Engineer: The target is an HNH/ENDO VII family nuclease from Lachnospiraceae.

Target sequence: MCLAYQSGTSSELKVIGTYDNNNYFTRAVEFNAGSEGTGFTYKVYQRNDIDWNIVRTTGAKKGRGLTNAQAAEKYGLAPILNDGYVATLHHSQQRSVGPLFEASTRYHNISNAKKGPLHPYKGQLNPFNPMDSNTRGLFQKVDSIEYWKARGRDAMKGVQ

Starting minibinder: MSLSMEEIEAIALRLFARVAEYLGDPDPDAIRRFREALRRANDEELAIMYFYYADRLERLEEQQ

Modelled complex:
Amino acid sequence: MCLAYQSGTSSELKVIGTYDNNNYFTRAVEFNAGSEGTGFTYKVYQRNDIDWNIVRTTGAKKGRGLTNAQAAEKYGLAPILNDGYVATLHHSQQRSVGPLFEASTRYHNISNAKKGPLHPYKGQLNPFNPMDSNTRGLFQKVDSIEYWKARGRDAMKGVQ
Amino acid sequence: MSLSMEEIEAIALRLFARVAEYLGDPDPDAIRRFREALRRANDEELAIMYFYYADRLERLEEQQ
Repeated sequence: MCLAYQSGTSSELKVIGTYDNNNYFTRAVEFNAGSEGTGFTYKVYQRNDIDWNIVRTTGAKKGRGLTNAQAAEKYGLAPILNDGYVATLHHSQQRSVGPLFEASTRYHNISNAKKGPLHPYKGQLNPFNPMDSNTRGLFQKVDSIEYWKARGRDAMKGVQ
Repeated sequence: MSLSMEEIEAIALRLFARVAEYLGDPDPDAIRRFREALRRANDEELAIMYFYYADRLERLEEQQ
């Protein structure tokens, strides 16, 4: 019998879209980190090329010696990608409710909230500003960690 | 492979233009930055721009 309910308030990733395998992002999920997080529900575009079985030798000390799947599931650590860089959830809009992307930390310039190509409109078209330091801090401390824990649980079940 | 980098770039630009039909033209610096980003984008960055503007357009059309 599965004991997943013992993880408390962690959210599960609900698939809300799938895309042809020749796309860079092949799945979209809905995610909410629960009451301790920002409270926002996110759409996250997921890549299908994460090697969840690679054993970590870099990054946070607590994740070293674990696989990507184990480190994510246990500690909410984002996976090390095939390019050797750690994944991140890129904000694609100034709003916290806009889509997020599983991106390499190597290539994050397009996410710049003020000057990036994804933010051509200001103020009137963005009712939130994700650059609020408190909200950004909470996203980093809670939402992102809970996302990667949920992603890691899926990976332990064999979900790419 | 059905679409080249050039084809995806062209589609991303058209999606940007379609969004602009709903929201009005962005400032000239934003247009320039978008075109620059397309020219310099790797596969991941281009995919993000493509999916972002496709998602944006879908949301705007749903609001009609």

Analyst: All structures and binding effects discussed here are predicted by computation, not measured.

Engineer: What does M1G/S2R/N42P/Y53W do to the binder?

Analyst: Met1 and Ser2 graze target Asn22, Asn42 rests on target Tyr107, and Tyr53 touches target Pro120 and hydrogen-bonds to the Pro117 backbone. The mutant ranks better and becomes the best design so far, with all four changes carried forward. In a shifted pose, Trp53 lies against target Tyr121 and Pro127, Arg2 hydrogen-bonds to target Asn23, and Leu3 pairs backbones with target Asn21. Pro42 retains the old contact, while Gly1 touches little. The larger ring and new bonds may both help, but no change is isolated.

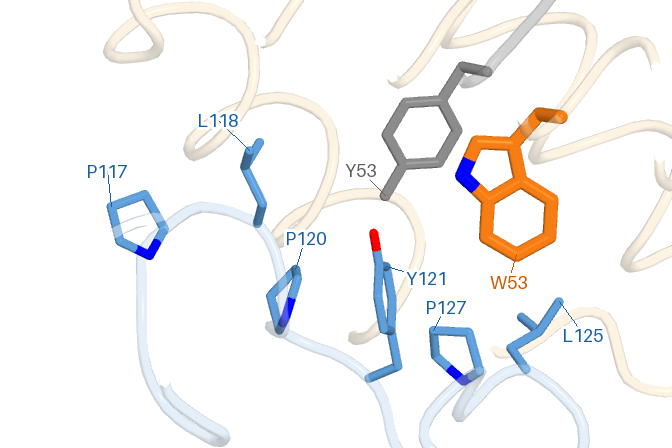
Y53W near target Pro117, Pro120, Tyr121 and Pro127, with the old side chain gray, the new one orange and target residues blue. In every panel, a dashed line is a polar contact in that particular model; a bond that most other predictions lack is treated as absent in the text.

Engineer: Building on that, what about G1Q/E44Q/I48F/R56Y?

Analyst: Glu44 forms a salt bridge with target Arg47 and a hydrogen bond to the Ser104 backbone. Ile48 sits against target Phe25, His90 and Phe101, while Gly1 and Arg56 make only glancing contact. This ranks far worse, with no reliable pose. Lost charge pairing or crowding by phenylalanine could be responsible.

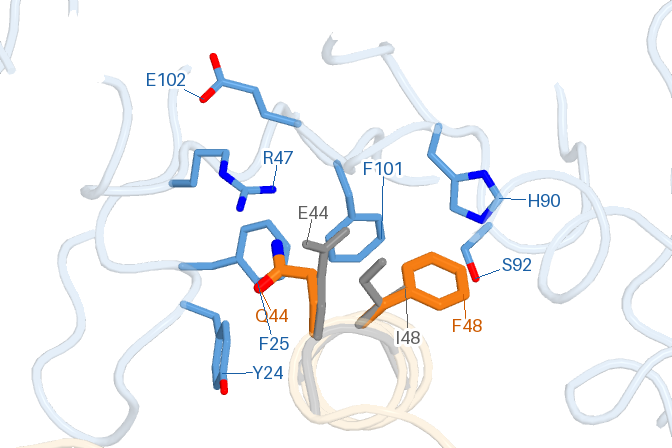
E44Q/I48F overlaid on the earlier pose, near target Phe25, Arg47, His90 and Phe101.

Engineer: And G1N/R2D/L23Q/Y52S?

Analyst: Gly1 skims the target, Arg2 bonds to its Asn23, and Leu23 meets its Gln124. Tyr52 nestles among target Ser92, Gln93, Pro99, Phe101 and Pro127. The result ranks much worse. The binder shifts, Asn1 and Asp2 make little contact, and Gln23 meets target Tyr121. Ser52 hydrogen-bonds to target Ser92 and touches Phe101, probably a poor substitute for the ring's broad packing.

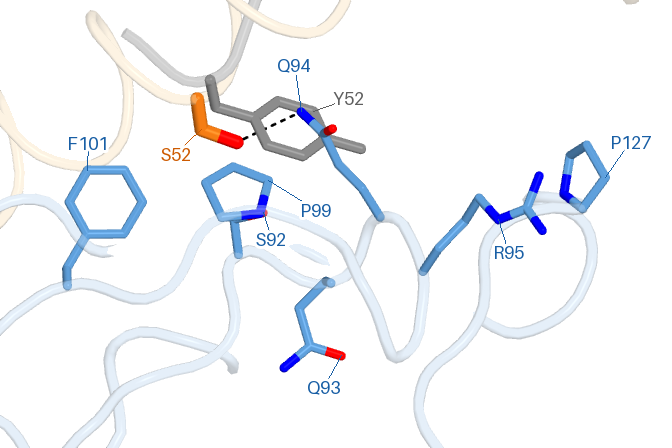
Y52S among target Ser92, Gln93, Pro99 and Phe101.

Engineer: How does F34N/A37M/M49K/Y52F fare?

Analyst: Phe34 touches target Tyr121, Ala37 target Pro117 and Pro120, Met49 target Leu118, and Tyr52 the patch just described. It ranks far worse. Asn34, Met37 and Lys49 all gather on target Leu118 in an altered pose, and Phe52 keeps only target Ser92 and Phe101. Losing the ring at 34 or the hydroxyl at 52 might unsettle the fit.

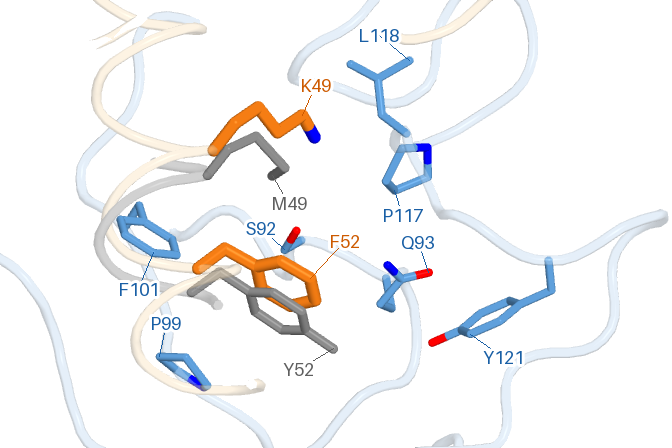
Y52F/M49K beside target Ser92, Phe101 and Leu118.

Engineer: What happens with A41F/F51D?

Analyst: Ala41 brushes target Leu118, while Phe51 sits among target Tyr19, Asn22, Phe25, Tyr45 and Phe101. The pair ranks much worse and cannot be placed with confidence. Burying a carboxylate among aromatic rings is probably costly, though bulk at 41 may also hurt.

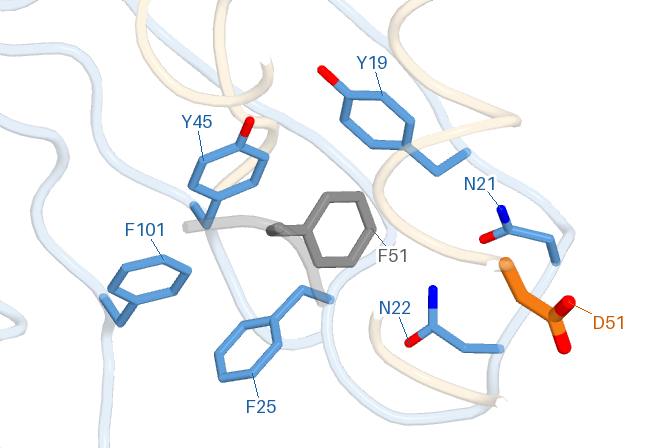
F51D overlaid on the earlier pose, among target Tyr19, Phe25, Tyr45 and Phe101.

Engineer: What about F34L/D43V/E44S/F51L?

Analyst: Phe34 contacts target Tyr121, Asp43 target Tyr24, Glu44 target Arg47, and Phe51 that aromatic cluster. This mutant ranks far worse, without a dependable pose. Leucine is hydrophobic but lacks a flat ring, and serine cannot form a salt bridge, so several contacts may suffer together.

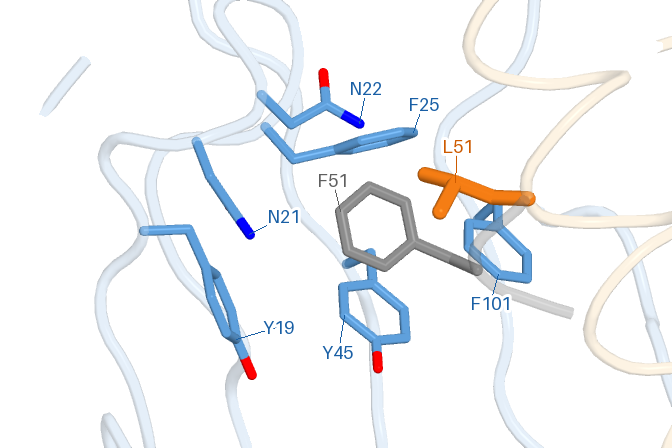
F51L with target Tyr19, Phe25, Tyr45 and Phe101.

Engineer: And A20M/E44T/Y50F/F51A?

Analyst: Ala20 touches target Leu125, Glu44 pairs with target Arg47, Tyr50 hydrogen-bonds to target Asn21, and Phe51 fills the cluster. The ranking is much worse. As the binder moves, Met20 meets target Tyr121, Thr44 bonds to target Asp49, and binder Glu45 takes over the salt bridge. Phe50 has no steady partner and Ala51 retains only target Phe101, so the new contacts apparently fail to offset the losses.

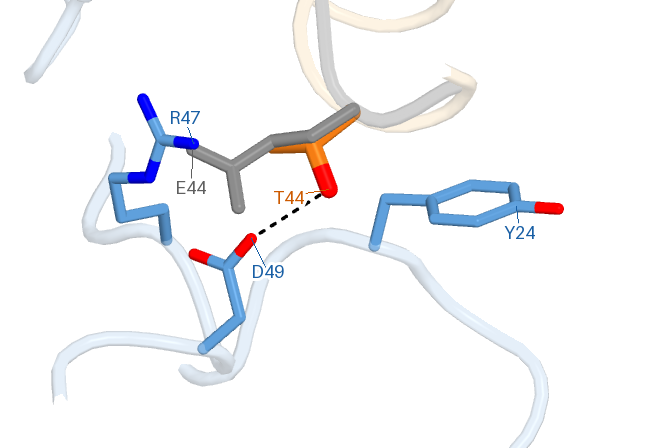
E44T near target Tyr24, Arg47 and Asp49, with the old binder overlaid on the new pose.

Engineer: Where does R2M/P42A/E45S/W53P land?

Analyst: Arg2 bonds to target Asn23, Pro42 and Glu45 lean on target Tyr107, and Trp53 covers target Tyr121 and Pro127. It ranks far worse, and no trustworthy pose emerges. Proline at 53 is a plausible cause, since it removes the aromatic ring and tends to break helices.

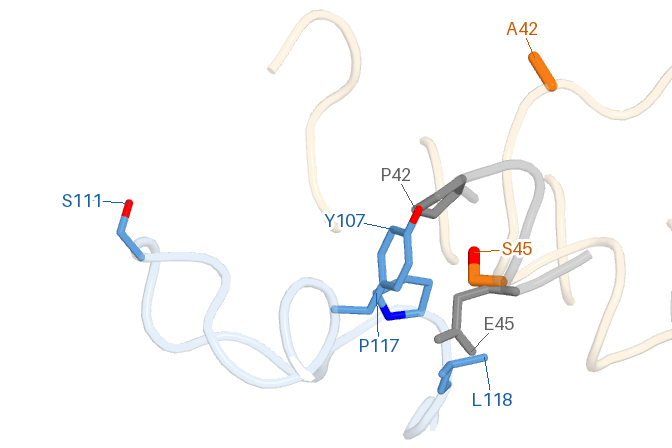
E45S/P42A near target Tyr107, Ser111 and Leu118.

Engineer: What does F16Y/E44Q do?

Analyst: Phe16 lies against target Tyr121 and Leu125, and Glu44 links target Arg47 and Ser104. Together the changes rank much worse. In the shifted complex, Tyr16 only grazes target Pro120, while Gln44 bonds to the target's Tyr24 backbone and cedes the salt bridge to binder Glu45. Glutamine is about glutamate's size, which suggests the charge matters, although the added hydroxyl at 16 could contribute.

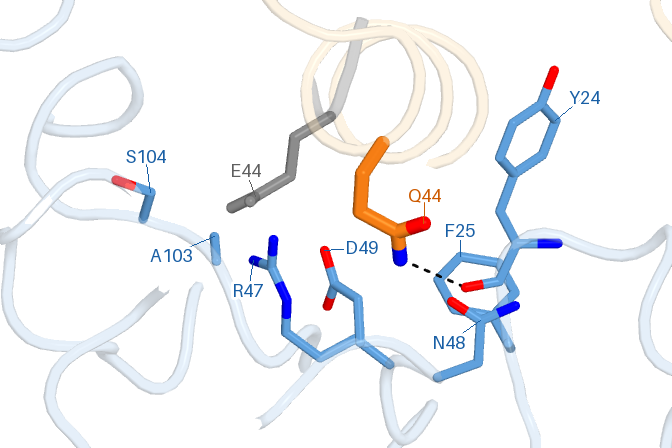
E44Q beside target Tyr24, Arg47, Asp49 and Ser104.

Engineer: How about E44L/I48V/F51H/Y52E?

Analyst: Glu44 pairs with target Arg47, and Ile48, Phe51 and Tyr52 all meet target Phe101. This ranks far worse, with its placement uncertain. Removing the salt bridge while making the packing face smaller and more polar probably leaves too little to hold the third helix on the target.

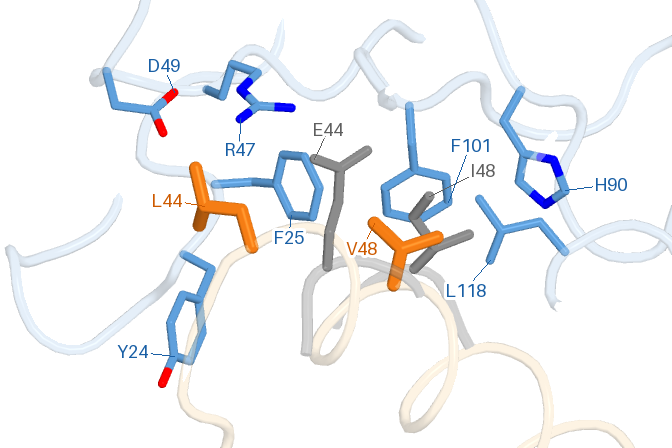
E44L/I48V near target Phe25, Arg47, His90 and Phe101.

Engineer: And L23A/D25E/R56H/R59K?

Analyst: Leu23 rests on target Gln124, which Asp25 and Arg56 merely brush, and Arg59 bonds to the target's Val97 backbone. The mutant ranks much worse. The pose moves, with Ala23 on target Tyr121 and His56 bonding to target Arg95 and Tyr121, while Glu25 and Lys59 scarcely engage. Binder Phe16 and Ala20 lose target Leu125, and such losses may outweigh the new bonds.

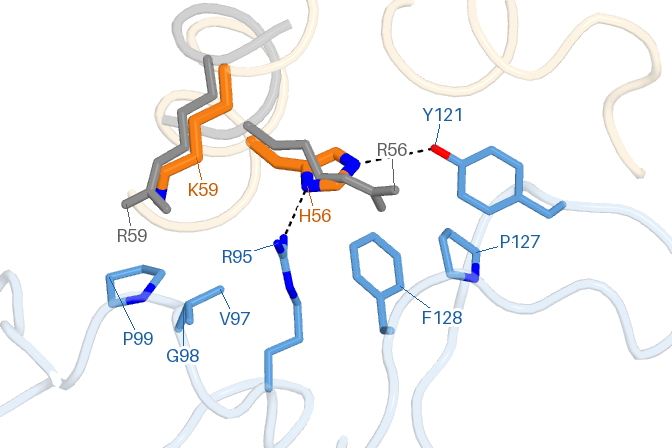
R56H/R59K with target Arg95, Val97, Tyr121 and Phe128.

Engineer: What comes of E44N/E45D/M49L/Y52R?

Analyst: Glu44 pairs with target Arg47, Glu45 and Met49 touch target Leu118, and Tyr52 occupies the patch around target Pro99. It ranks far worse and yields no reliable pose. Asparagine sacrifices charge and reach, and arginine may be unwelcome near target Arg95.

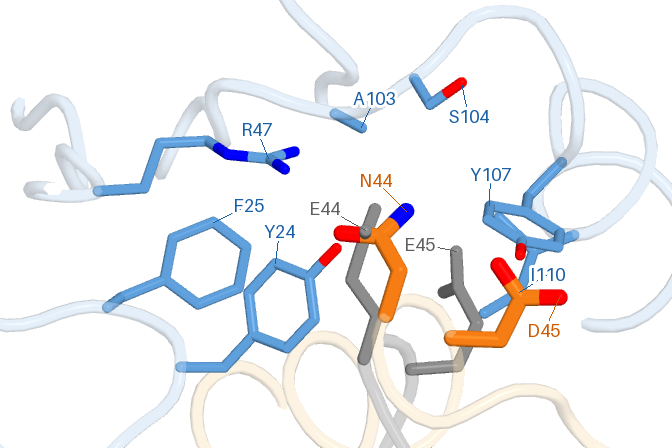
E44N/E45D near target Arg47, Ser104 and Tyr107.

Engineer: What about E6D/D25E/L46A/M49Q?

Analyst: Glu6 and Leu46 have no steady target partner, Asp25 grazes target Gln124 and Leu125, and Met49 touches target Leu118. This combination ranks much worse, with no dependable placement. The contacts do not explain so large a drop. An effect on the binder's own fold is possible.

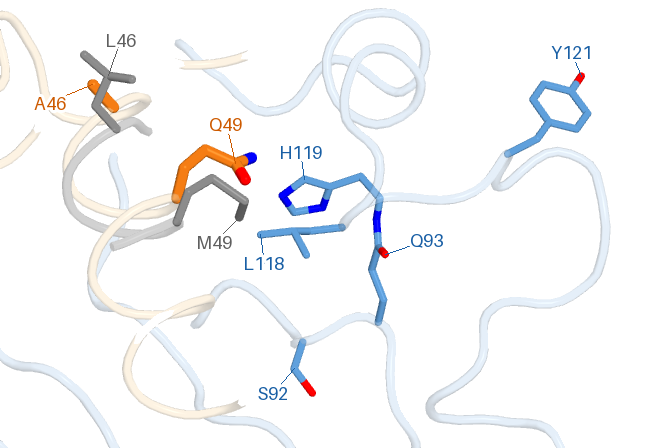
M49Q/L46A near target Ser92, Gln93 and Leu118.

Engineer: How does A20K/F34L/A37P/E45G do?

Analyst: Ala20 meets target Leu125, Phe34 target Tyr121, Ala37 target Pro117 and Pro120, and Glu45 target Tyr107 and Leu118. It ranks far worse, and the pose is unresolved. Proline and glycine both disfavor helices, so the scaffold may be compromised.

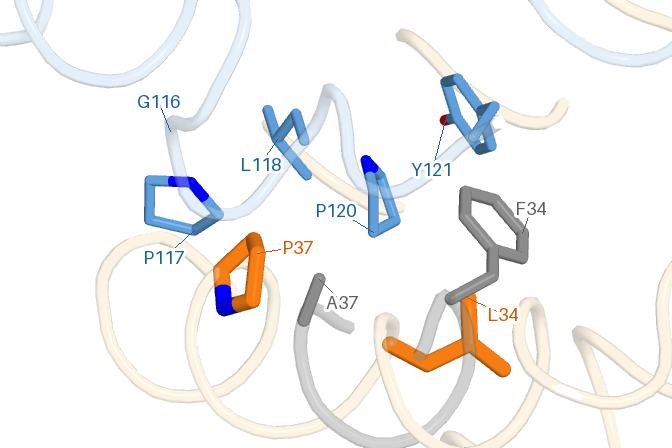
A37P/F34L overlaid on the earlier pose, beside target Pro117, Pro120 and Tyr121.

Engineer: And L3I/L23I?

Analyst: Leu3 pairs backbones with target Asn21, and Leu23 touches target Gln124. This one ranks worse. Ile23 finds target Tyr121 and Pro127, but Ile3 hardly reaches target Asn21, binder Tyr50 loses its bond there, and binder Trp53 leaves target Pro127. Branching nearer the backbone may disturb the local fit at either site.

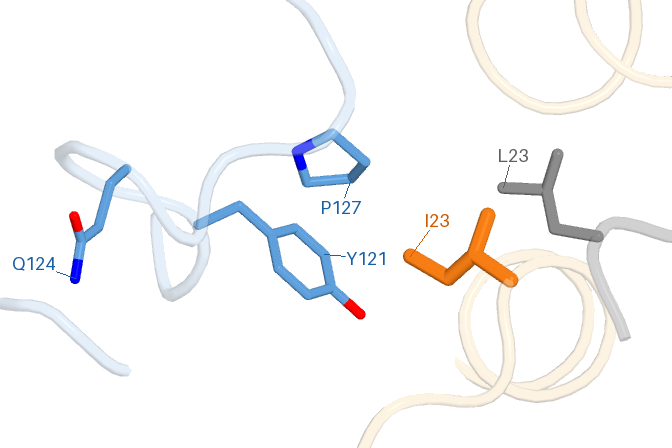
L23I with target Tyr121, Gln124 and Pro127.

Engineer: What happens with D25Y/R33W/D43E/F51Y?

Analyst: Asp25 skims target Leu125, Arg33 bonds to the target's Pro120 backbone, Asp43 touches target Tyr24, and Phe51 fills the aromatic cluster. The mutant ranks much worse. Tyr25 gains packing on target Tyr121 and Pro127 and Glu43 keeps its partner, but Trp33 loses the bond and Tyr51 loses target Tyr19 and Asn22. The cluster may accommodate a hydroxyl poorly, though that change is not isolated.

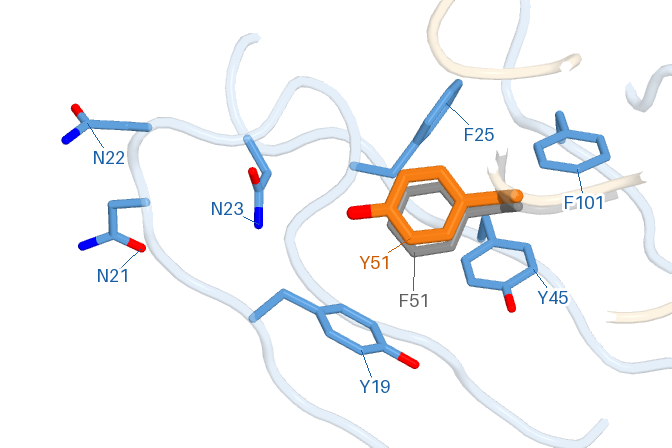
F51Y among target Tyr19, Asn22, Phe25, Tyr45 and Phe101.

Engineer: How about F16W/W53F?

Analyst: Phe16 touches target Tyr121 and Leu125, and Trp53 target Tyr121 and Pro127. Exchanging the rings ranks far worse. The binder shifts, putting Trp16 on target Leu118 and leaving Phe53 with faint contacts. Where each ring sits seems to matter, even with overall composition unchanged.

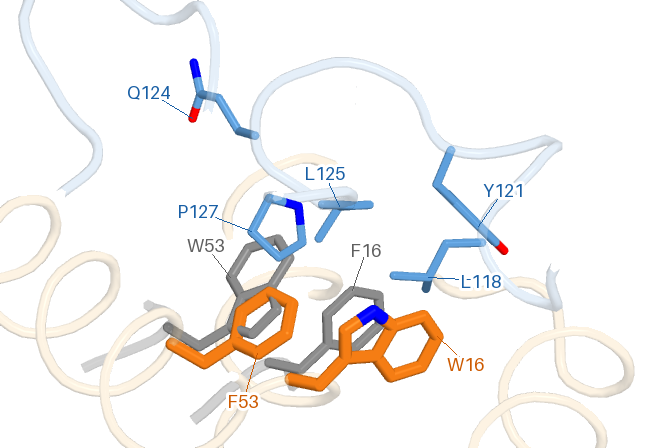
F16W/W53F near target Leu118, Tyr121, Leu125 and Pro127.

Engineer: What does L3H/A20D/D25F/A47E give?

Analyst: Leu3 bonds to target Asn21, Ala20 and, faintly, Asp25 touch target Leu125, and Ala47 sits against target Tyr24 and Phe25. It ranks much worse. After a shift, His3, Asp20 and Phe25 make little or no contact. Glu47 bonds to the target's Tyr24 backbone, but a larger, charged group against those rings may cost more than it gains.

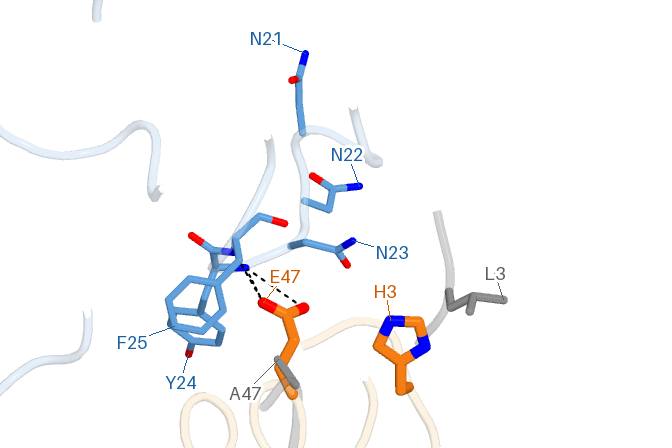
A47E/L3H beside target Asn21, Asn23, Tyr24 and Phe25.

Engineer: And A37G/M49Q?

Analyst: Ala37 rests on target Pro117 and Pro120, and Met49 on target Leu118. This mutant ranks better and becomes the best design so far. Gly37 only brushes target Pro117 and Leu118, and Gln49 target Ser92, Gln93 and Leu118. Elsewhere, binder Phe16 trades target Leu125 for Pro120, and binder Leu23 gains target Pro127 and Phe128. Lighter local contact may let other residues settle more favorably. M49Q also appears in a much worse mutant, so the accompanying changes matter, and neither change earns sole credit.

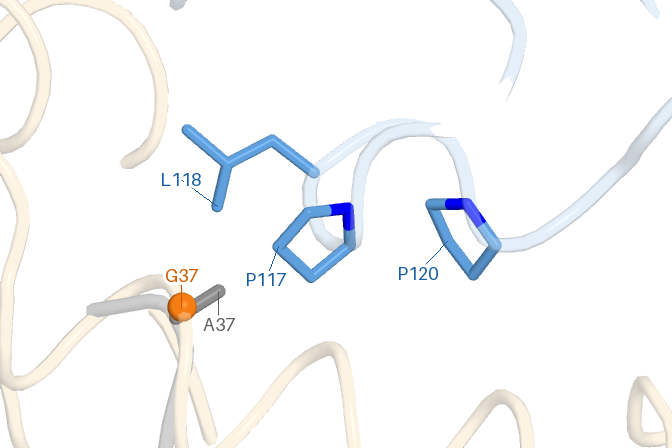
A37G beside target Pro117, Leu118 and Pro120.

Engineer: Which design is best overall?

Analyst: The one carrying M1G/S2R/A37G/N42P/M49Q/Y53W. It ranks far better than the start, and its interface is predicted with confidence.

Final sequence: GRLSMEEIEAIALRLFARVAEYLGDPDPDAIRRFREGLRRAPDEELAIQYFYWADRLERLEEQQ

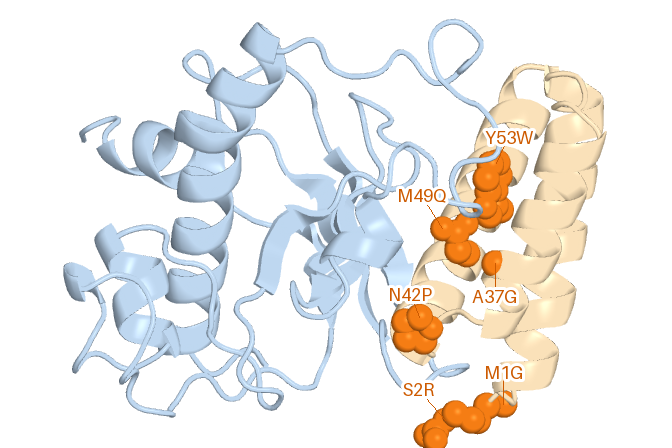
The whole final complex, with the target pale blue, the binder pale orange and side chains that differ from the start as orange spheres.

Engineer: What does this target want from a binder?

Analyst: The predictions favor an interface built on the binder's third helix. It offers a small Ala47 to target Tyr24 and Phe25, hydrophobic Ile48 and Phe51 to the rings around target Phe101, Tyr52 to the patch at target Ser92 and Pro99, and a broad Trp53 to target Tyr121 and Phe128. Acids flank this face, with Glu44 pairing with target Arg47 and Asp55, never varied here, with target Lys43.

Around that core, they favor hydrogen bonds from binder Arg2 to target Asn23, and from binder Tyr50 and the Leu3 backbone to target Asn21. Hydrophobic binder residues Phe16, Leu23 and Phe34 cover the target loop from Leu118 to Phe128, while light contact suffices at binder positions 37 and 49.

The predictions disfavor mutants that neutralize Glu44, replace Phe51 or Tyr52 even with similar rings, push charge against the aromatic cluster, or put proline within a helix. Because every mutant combines changes, these preferences for individual positions remain inferences.